Antibody recognition of a class III-fold aminotransferase

An aspartate sits in a short loop between a helix and a strand, offering a partner both a negative charge and a stretch of accessible backbone. It belongs to the target, a pyridoxal phosphate-dependent enzyme of the aminotransferase class III fold from Gammaproteobacteria.

Target sequence: ANIKRIEQQLSQYLTPLSQLDYVADVRVLGAIGVVELTFNVDMKTLQQQFVDRGIWIRPFGKLVYVMPPYVITQQKLSDLLEQLVDVVKTLQGAH

Starting antibody Fv: VH: QVQLQQPGSELVRPGASVKLSCKASGYTLINLLIHWVKQRPGQGLEWIGNIKPIRDKTNYNEKFKRKATLTVDTSSNTAYMELSSLTSEDSAVYFCTVLSRDYWGQGTSVTVSS VL: DVVMTQTPLSLPVSLGDQASISCRSSQSFEGSYSLMWFHWYLQKPGQSPKLLIYKVSELASGVPDRFSGSGSGTDFTLKISRVEAEDLGVYFCSQDLKNPITFGGGTKLEIK

Predicted starting complex, target first:
């Protein structure tokens, strides 16, 4: 039940990121979301933003993994995903 | 700065096809999401579809799914839209655009005339 | 499809007037994440559309501060505090939250 809710929220928030030209792909499977960029992710800059927002985010190469804890509430997951969408949209200026 | 260059006009006969070009300079198209937009005289804007060449992925507005075909030639850095089975309803200006970056071609005016 | 309905279709003004343009969507933009995908464009005579306001209220680069945008849910408004000649043209609201991307029918801002 929680995994299905998490999957639905991940899909809802992440899928529109495909409208950004520098987002190569968006994939969601269960409680795991992946945003693939067209460029390598700057680990230091990105991690600072996510750490400041209490994020379950792991950048690796061109990938940004989103793996929230399975006990995360609906509201906390929505807050996390809004922050993530905002951060991803700010990357346009750099590339 | 990215520039998108489109031919100014095309005159075509009903029933024919036309292939509209959109040549980019200043950036490689493989890394962009290219959209096509239709504007009939005195009317609003209709989204036709887009192409993301890095994933070879196209999305079409259902209204245009049997009308338009989107392709990209990365070697010439040019996006194309082919419109088939032309009728007078296809007479319009067609823009190519990278919406996320606000880059627009100047549009190609297609006139379908018998 | 998300249908975007603009009013008025034509807005005659005198230079220096305030102008207000409304856009209503057929589906609600709930939460801040969905509002990121609502925008306004201006198409000046003989030109391509250009982004004017993004994320409901953020001015695009080079857009003067006499322009403002607001709204949430289904109702959105663009305002010009003092219309200048360079503001004339057709204004479109747009959304790219869901495919197909849709635009409002346009509002022509013109001199009385």
């Amino acid at each position: 039940a929680n995994i299905k809710r998490i999957e639905q929220q991940l899909s809802q928030y992440l899928t529109p990121l495909s409208q950004l030209d520098y987002v190569a792909d968006v994939r969601v499977l269960g409680a795991i979301g992946v945003v693939e960029l067209t460029f390598n992710v700057d680990m230091k800059t990105l991690q600072q933003q996510f750490v400041d927002r209490g994020i379950w985010i792991r950048p690796f190469g061109k990938l940004v993994y989103v793996m929230p804890p399975y006990v995360i509430t609906q509201q906390k997951l929505s807050d996390l995903l809004e922050q993530l969408v905002d951060v991803v949209k700010t990357l346009q200026g750099a590339h | 700065q990215v520039q998108l260059q489109q031919p100014g006009s095309e005159l075509v006969r009903p029933g024919a096809s036309v292939k509209l070009s959109c040549k980019a300079s200043g950036y490689t198209l493989i890394n962009l999401l290219i959209h096509w937009v239709k504007q009939r005289p005195g009317q609003g804007l209709e989204w036709i579809g887009n192409i993301k060449p890095i994933r070879d992925k196209t999305n079409y507005n259902e209204k245009f799914k049997r009308k338009a075909t989107l392709t990209v030639d990365t070697s010439s850095n040019t996006a194309y839209m082919e419109l088939s089975s032309l009728t007078s309803e296809d007479s319009a200006v067609y823009f190519c655009t990278v919406l996320s970056r606000d880059y627009w071609g100047q549009g190609t005016s297609v006139t379908v005339s018998s | 499809d998300v249908v975007m309905t603009q009013t008025p279709l034509s807005l005659p003004v005198s230079l220096g007037d305030q102008a207000s343009i409304s856009c209503r969507s057929s589906q609600s933009f709930e939460g801040s994440y969905s509002l990121m995908w609502f925008h306004w464009y201006l198409q000046k005579p003989g030109q391509s559309p250009k982004l004017l306001i993004y994320k409901v209220s953020e001015l695009a680069s080079g857009v003067p501060d006499r322009f403002s945008g607001s709204g949430s849910g289904t109702d959105f408004t663009l305002k010009i505090s003092r219309v200048e000649a360079e503001d004339l043209g057709v204004y479109f609201c747009s959304q790219d939250l869901k495919n197909p991307i849709t635009f409002g029918g346009g509002t022509k801002l013109e001199i009385k």

Heavy- and light-chain residues carry the prefixes H: and L:, while target residues, such as that aspartate, D21, carry none. Numbering is sequential along each chain. All structures and binding outcomes here are computed, not measured. Each candidate is compared with the baseline, the best design so far.

The first candidate combines L:Y33->L and L:W37->Q. The tyrosine hydrogen-bonds to Q12 and lies against Y13 and E82; the tryptophan covers P16, L17, L20 and K89. The predicted call: far worse. No reliable pose emerges, plausibly because two aromatic surfaces leave the target's helices at once.

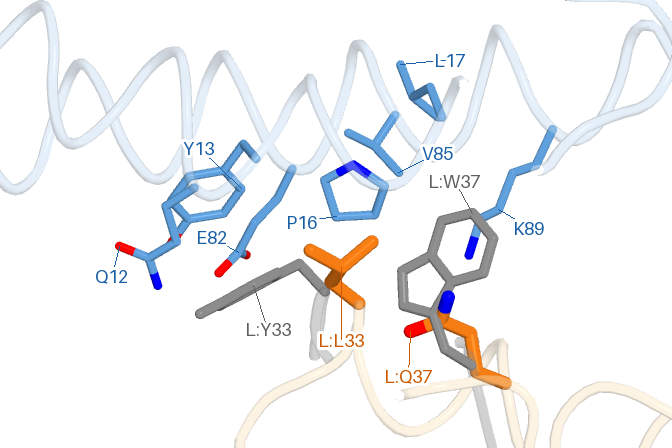
L:Y33->L and L:W37->Q near Q12, Y13, P16 and K89, with old side chains gray, new ones orange and target residues blue. These views use one predicted model apiece and draw its polar contacts as dashes; the text goes by what most predictions agree on, which may be fewer bonds.

H:R101->G removes a salt bridge to D21 and a bond to the H95 backbone, while L:L97->Y enlarges a residue resting on P16. The model reports impaired binding. The complex is uncertain, and either lost charge pairing or crowding could be responsible.

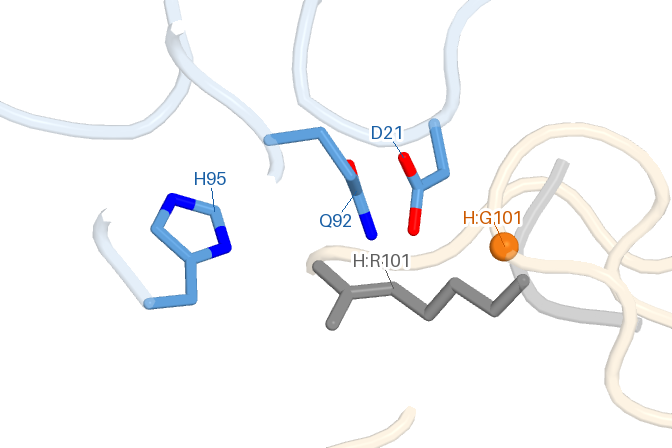
H:R101->G beside D21, Q92 and H95.

H:L32->V alters a residue that grazes D21, and L:N99->I replaces a hydrogen-bond partner of Q19. When both enter the baseline, predicted binding is greatly weakened. Losing the amide is a reasonable suspect, though there is no dependable structure to inspect.

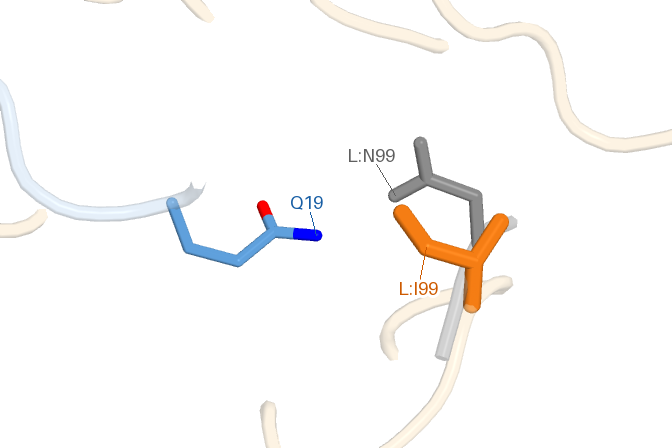
L:N99->I beside Q19.

H:S100->Y replaces a serine bonded to D21 and, through its backbone, to Q92; L:W37->Y changes the ring over P16 and L17. For predicted binding, the pair is strongly detrimental. The new contacts are unresolved, but tyrosine may fit poorly at either site.

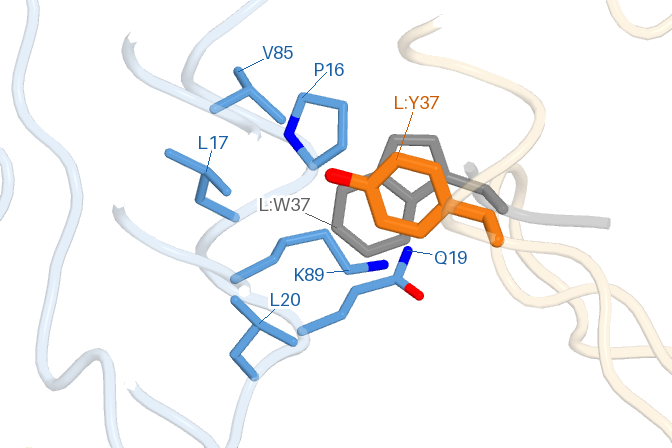
L:W37->Y among P16, L17, L20 and K89.

H:R55->G deletes a salt bridge to E36, and H:S100->V removes the hydroxyl facing D21. Set against the baseline, this candidate is predicted to be far inferior. It cannot be placed with confidence, perhaps because both acidic residues lose a partner.

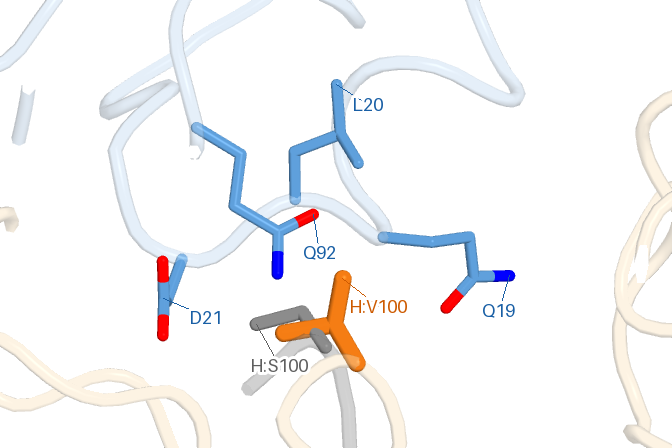
H:S100->V near L20, D21 and Q92.

H:S100->F and L:N99->F put phenyl rings where small polar residues bond to D21 and Q19, respectively. The computed call: worse. The geometry is uncertain, but neither ring can supply those hydrogen bonds, which may explain the decline.

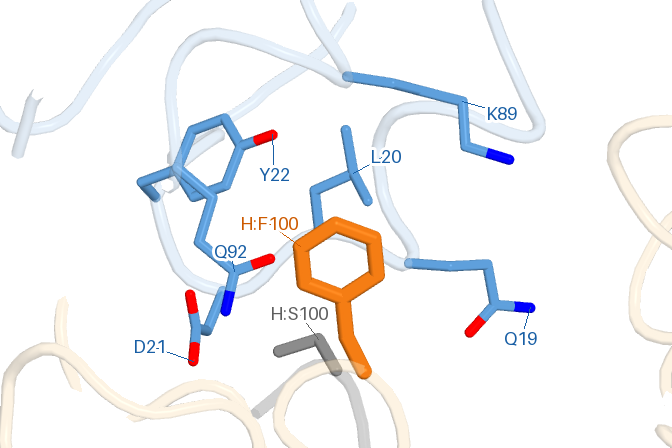
H:S100->F near D21, Y22 and Q92.

H:L33->H changes a leucine lying against Q19 and D21, and L:W37->L takes the indole off the P16 patch. The model returns severely impaired binding. No trustworthy pose results; leucine may cover the patch inadequately, or histidine may sit badly against the loop.

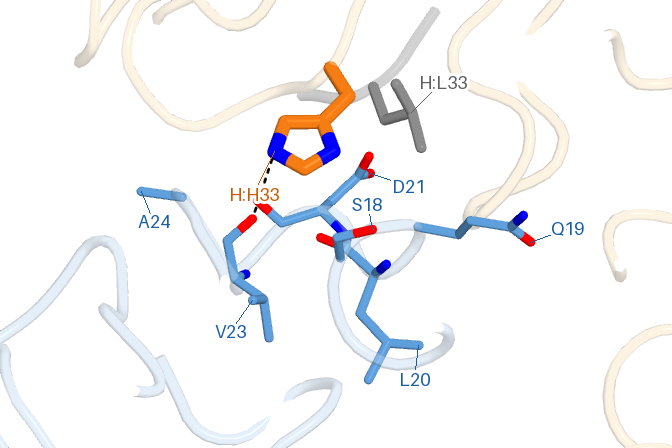
H:L33->H beside Q19, L20 and D21.

H:R55->K changes the partner of E36, which also touches A24 near R27, and L:L97->I reshapes a contact with P16. With these swaps introduced, predicted binding is essentially unchanged, and the baseline stays. Lysine keeps the salt bridge and reaches D25, while isoleucine still meets P16. Conserving charge and hydrophobicity appears sufficient here.

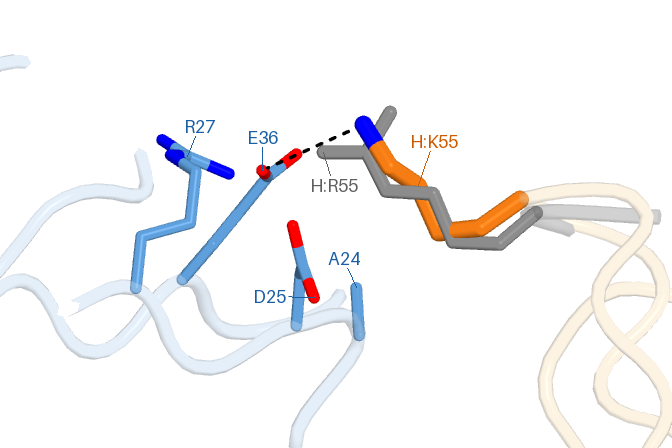
H:R55->K among A24, D25, R27 and E36.

H:K52->V removes an amine bonded to the backbone of S18, L20 and V23, alongside L:W37->Y over P16 and L17. For modelled binding, the combination is highly detrimental. The pose is unsettled. Valine cannot replace those bonds, but the tyrosine also appears in an earlier large loss and may share the blame.

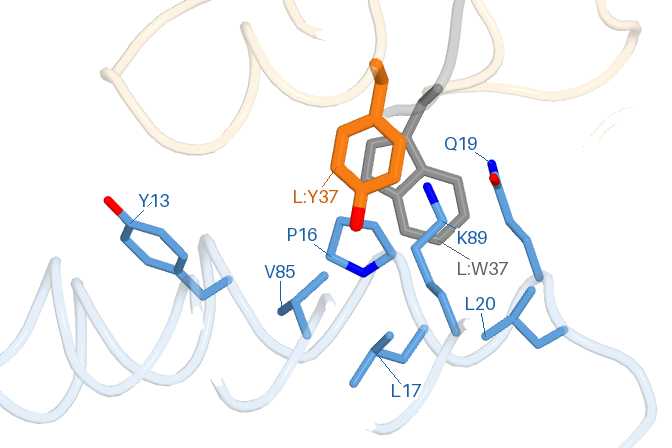
L:W37->Y near Y13, P16, L17 and L20.

H:L33->S shortens the side chain against Q19 and D21, and L:Y33->N the one against Q12, Y13 and E82. Compared with the baseline, the candidate's predicted binding is inferior. Its placement is unclear, though reduced packing surface is a likely cost.

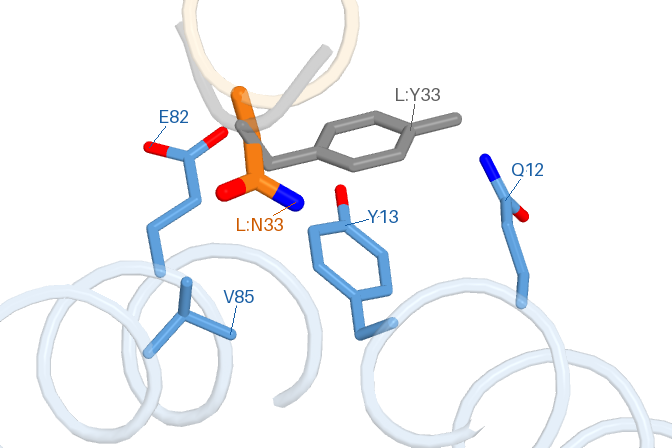
L:Y33->N near Q12, Y13 and E82.

H:S100->R replaces the serine bonded to D21 and Q92, and L:D96->V changes a residue whose backbone bonds to Q19. The predicted call: about the same, so neither is kept. Arginine forms a salt bridge with D21, bonds to Q92 and lies along L20 and Y22, while valine only brushes Q19. Elsewhere H:K57 pairs with D25, but bonds to H95 and E82 disappear. Gains and losses may cancel, and bulk alone is evidently no barrier at H:100.

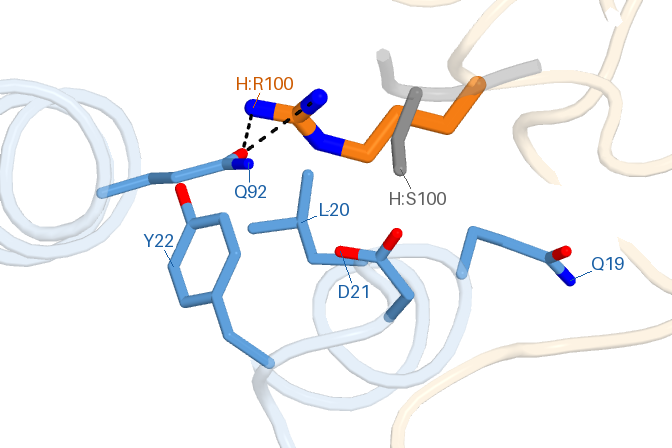
H:S100->R among L20, D21, Y22 and Q92.

H:N31->K changes a residue at the fringe of D21 and T38. L:M36->S shortens one that leans on V85, D86 and K89 and bonds to K89 through its backbone. The model reports improved binding, and this becomes the baseline. Serine adds a side-chain hydrogen bond to K89, and L:W37 now touches Q19. The new lysine stays peripheral, although its charge may complement D21 from a distance, so either swap could be responsible.

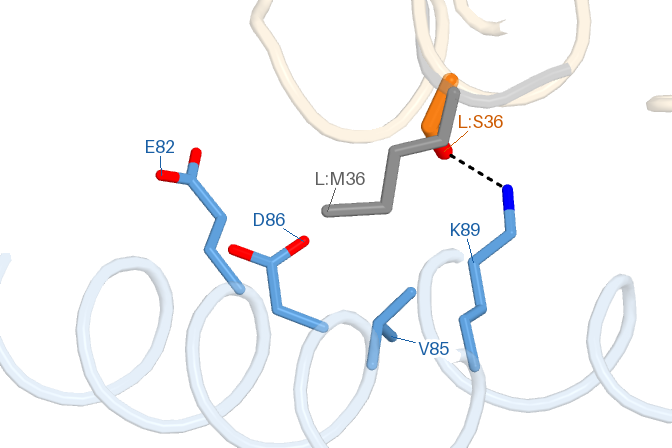
L:M36->S beside V85, D86 and K89.

H:R55->K revisits the arginine against A24, D25 and E36, now with L:K55->D at a lysine that skims D86. When these enter the baseline, predicted binding improves, and both are carried forward. H:K55 preserves the arginine's contacts, while L:D55 makes a salt bridge with K89; L:S36 trades its side-chain bond to K89 for packing. The charge reversal is the likelier cause, since the heavy-chain swap was earlier part of a neutral pair.

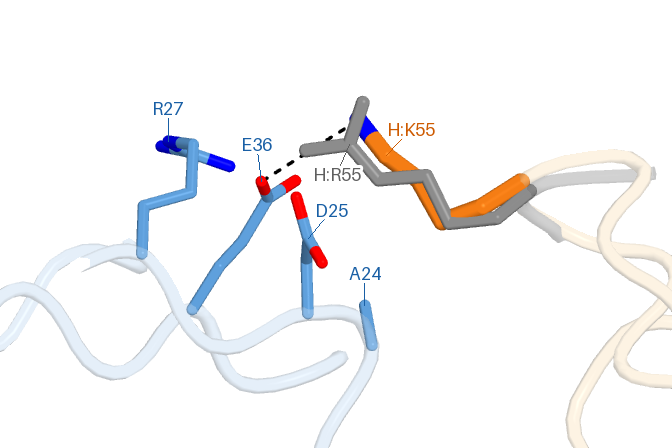
H:R55->K facing A24, D25, R27 and E36.

H:K31->N and L:D55->K restore two starting residues, one at the margin of D21 and T38, the other in place of the salt bridge to K89. For predicted binding, the reversal is detrimental. L:K55 puts positive charge near K89, although L:S36 regains its bond there. The heavy-chain contacts hardly change, which suggests that the charge facing K89 matters.

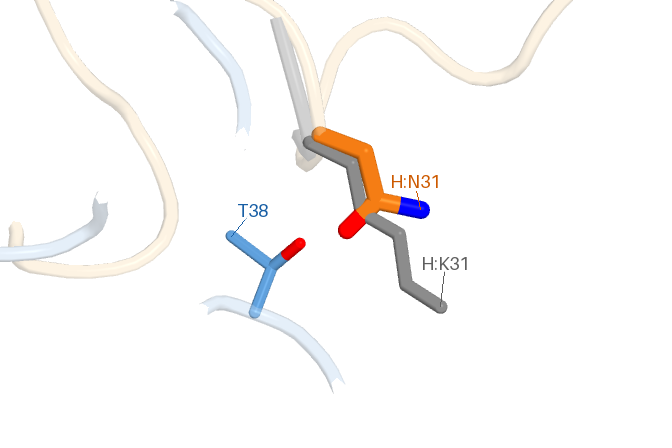
H:K31->N beside T38.

H:H35->K replaces a histidine that scarcely reaches Q19, and H:K52->R replaces the lysine bonded to the backbone of S18, L20 and V23. Set against the baseline, the candidate is predicted to be superior, and it takes over. H:K35 hydrogen-bonds to Q19, and H:R52 extends the backbone network to D21 and A24. Packing grows around Q19 and L20, though some contacts lapse, including a salt bridge from H:K57 to D25. A broad guanidinium group plausibly suits the loop's carbonyls, but the two swaps cannot be credited separately.

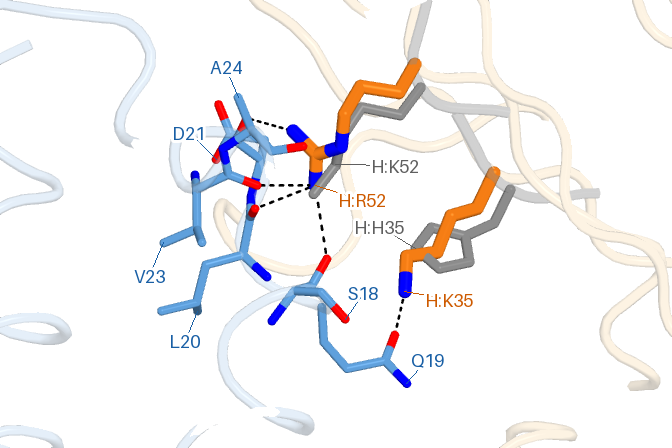
H:K52->R and H:H35->K around S18, Q19, L20, D21, V23 and A24.

H:S100->F replaces the serine that now touches L20 as well as bonding to D21 and Q92. L:Y33->H shrinks the ring spanning Q12, Y13, P16 and E82. The computed call: worse. Phenylalanine contacts L20, Y22 and Q92 without hydrogen bonds, and histidine retains only Y13. The added nonpolar contact apparently fails to repay these losses.

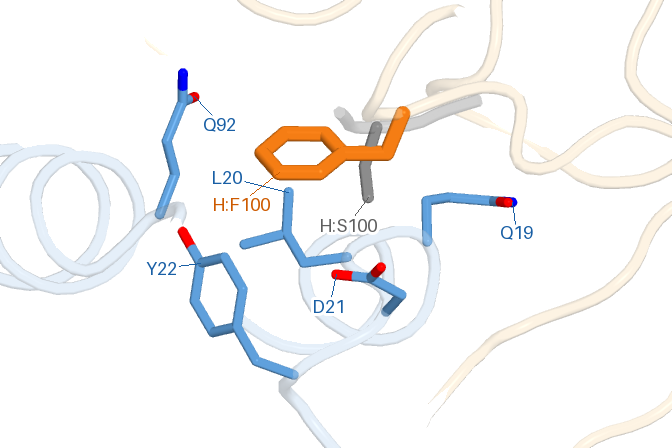
H:S100->F among L20, D21, Y22 and Q92.

H:S100->P and L:S36->D alter the serine bonded to D21 and Q92 and the serine whose backbone holds K89. The model returns severely impaired binding. No credible pose is found. Proline lacks both the hydroxyl and the backbone NH and may distort the loop, while aspartate could be repelled by D86.

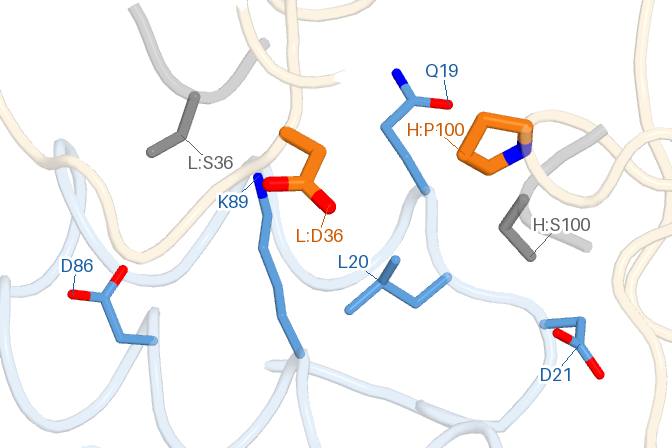
H:S100->P and L:S36->D, overlaid on the baseline pose, near D21, D86 and K89.

L:W37->F trims the ring on P16, L17 and K89, and L:D96->S changes a residue that touches Q19 and bonds to it through the backbone. With both introduced, predicted binding is essentially unchanged, and neither is adopted. Phenylalanine keeps only P16, and serine touches Q19 without the bond. New backbone bonds from L:S32 and L:Y33 to E82 may compensate. A ring without a hydroxyl may suit this patch, although tyrosine was tried with different partners in an earlier baseline.

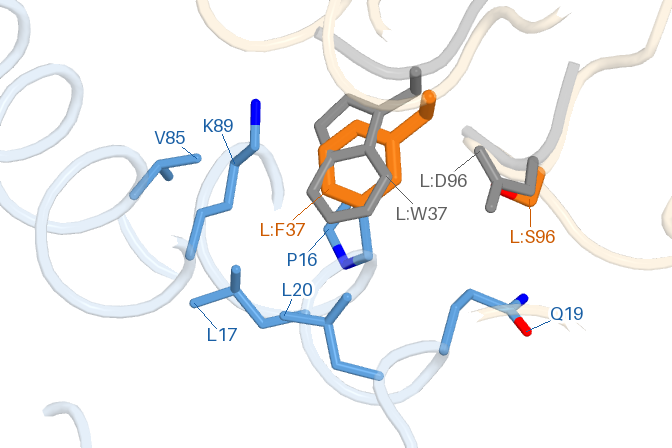
L:W37->F and L:D96->S near P16, L17, Q19 and K89.

The best design overall carries H:N31->K, H:H35->K, H:K52->R, H:R55->K, L:M36->S and L:K55->D. It is predicted to bind far better than the start, with a confidently modelled interface.

Final sequence: VH: QVQLQQPGSELVRPGASVKLSCKASGYTLIKLLIKWVKQRPGQGLEWIGNIRPIKDKTNYNEKFKRKATLTVDTSSNTAYMELSSLTSEDSAVYFCTVLSRDYWGQGTSVTVSS VL: DVVMTQTPLSLPVSLGDQASISCRSSQSFEGSYSLSWFHWYLQKPGQSPKLLIYDVSELASGVPDRFSGSGSGTDFTLKISRVEAEDLGVYFCSQDLKNPITFGGGTKLEIK

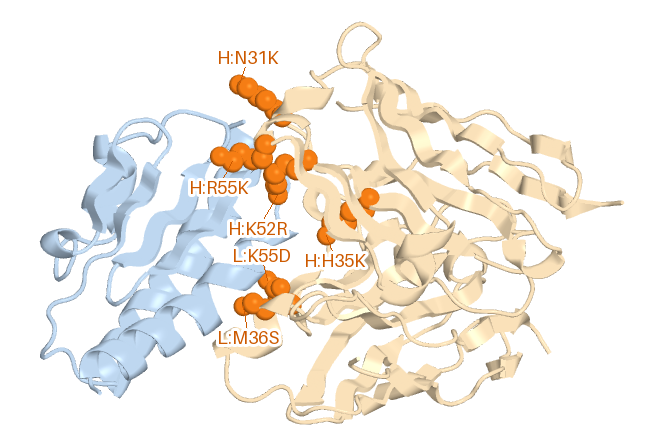
The final complex, with the target pale blue, the binder pale orange and side chains that differ from the start as orange spheres.

Because every swap comes paired with another, preferences at single positions remain inferences. Around Q19 and the D21 loop, the predictions favor hydrogen-bond donors and positive charge: arginine at H:52 for the backbone, lysine at H:35 and asparagine at L:99 for Q19, and serine at H:100 with arginine at H:101 for D21. Arginine also appears tolerated at H:100. On the flanks, they favor lysine or arginine at H:55 opposite E36, and aspartate at L:55 with serine at L:36 opposite K89.

For packing, the predictions favor leucine at H:33, tyrosine at L:33, tryptophan or possibly phenylalanine at L:37, and leucine or isoleucine at L:97. They disfavor aromatic residues, valine or proline at H:100, hydrophobic replacements at L:99, positive charge facing K89, and stripping the aromatic cover from the helix that bears Y13 and P16.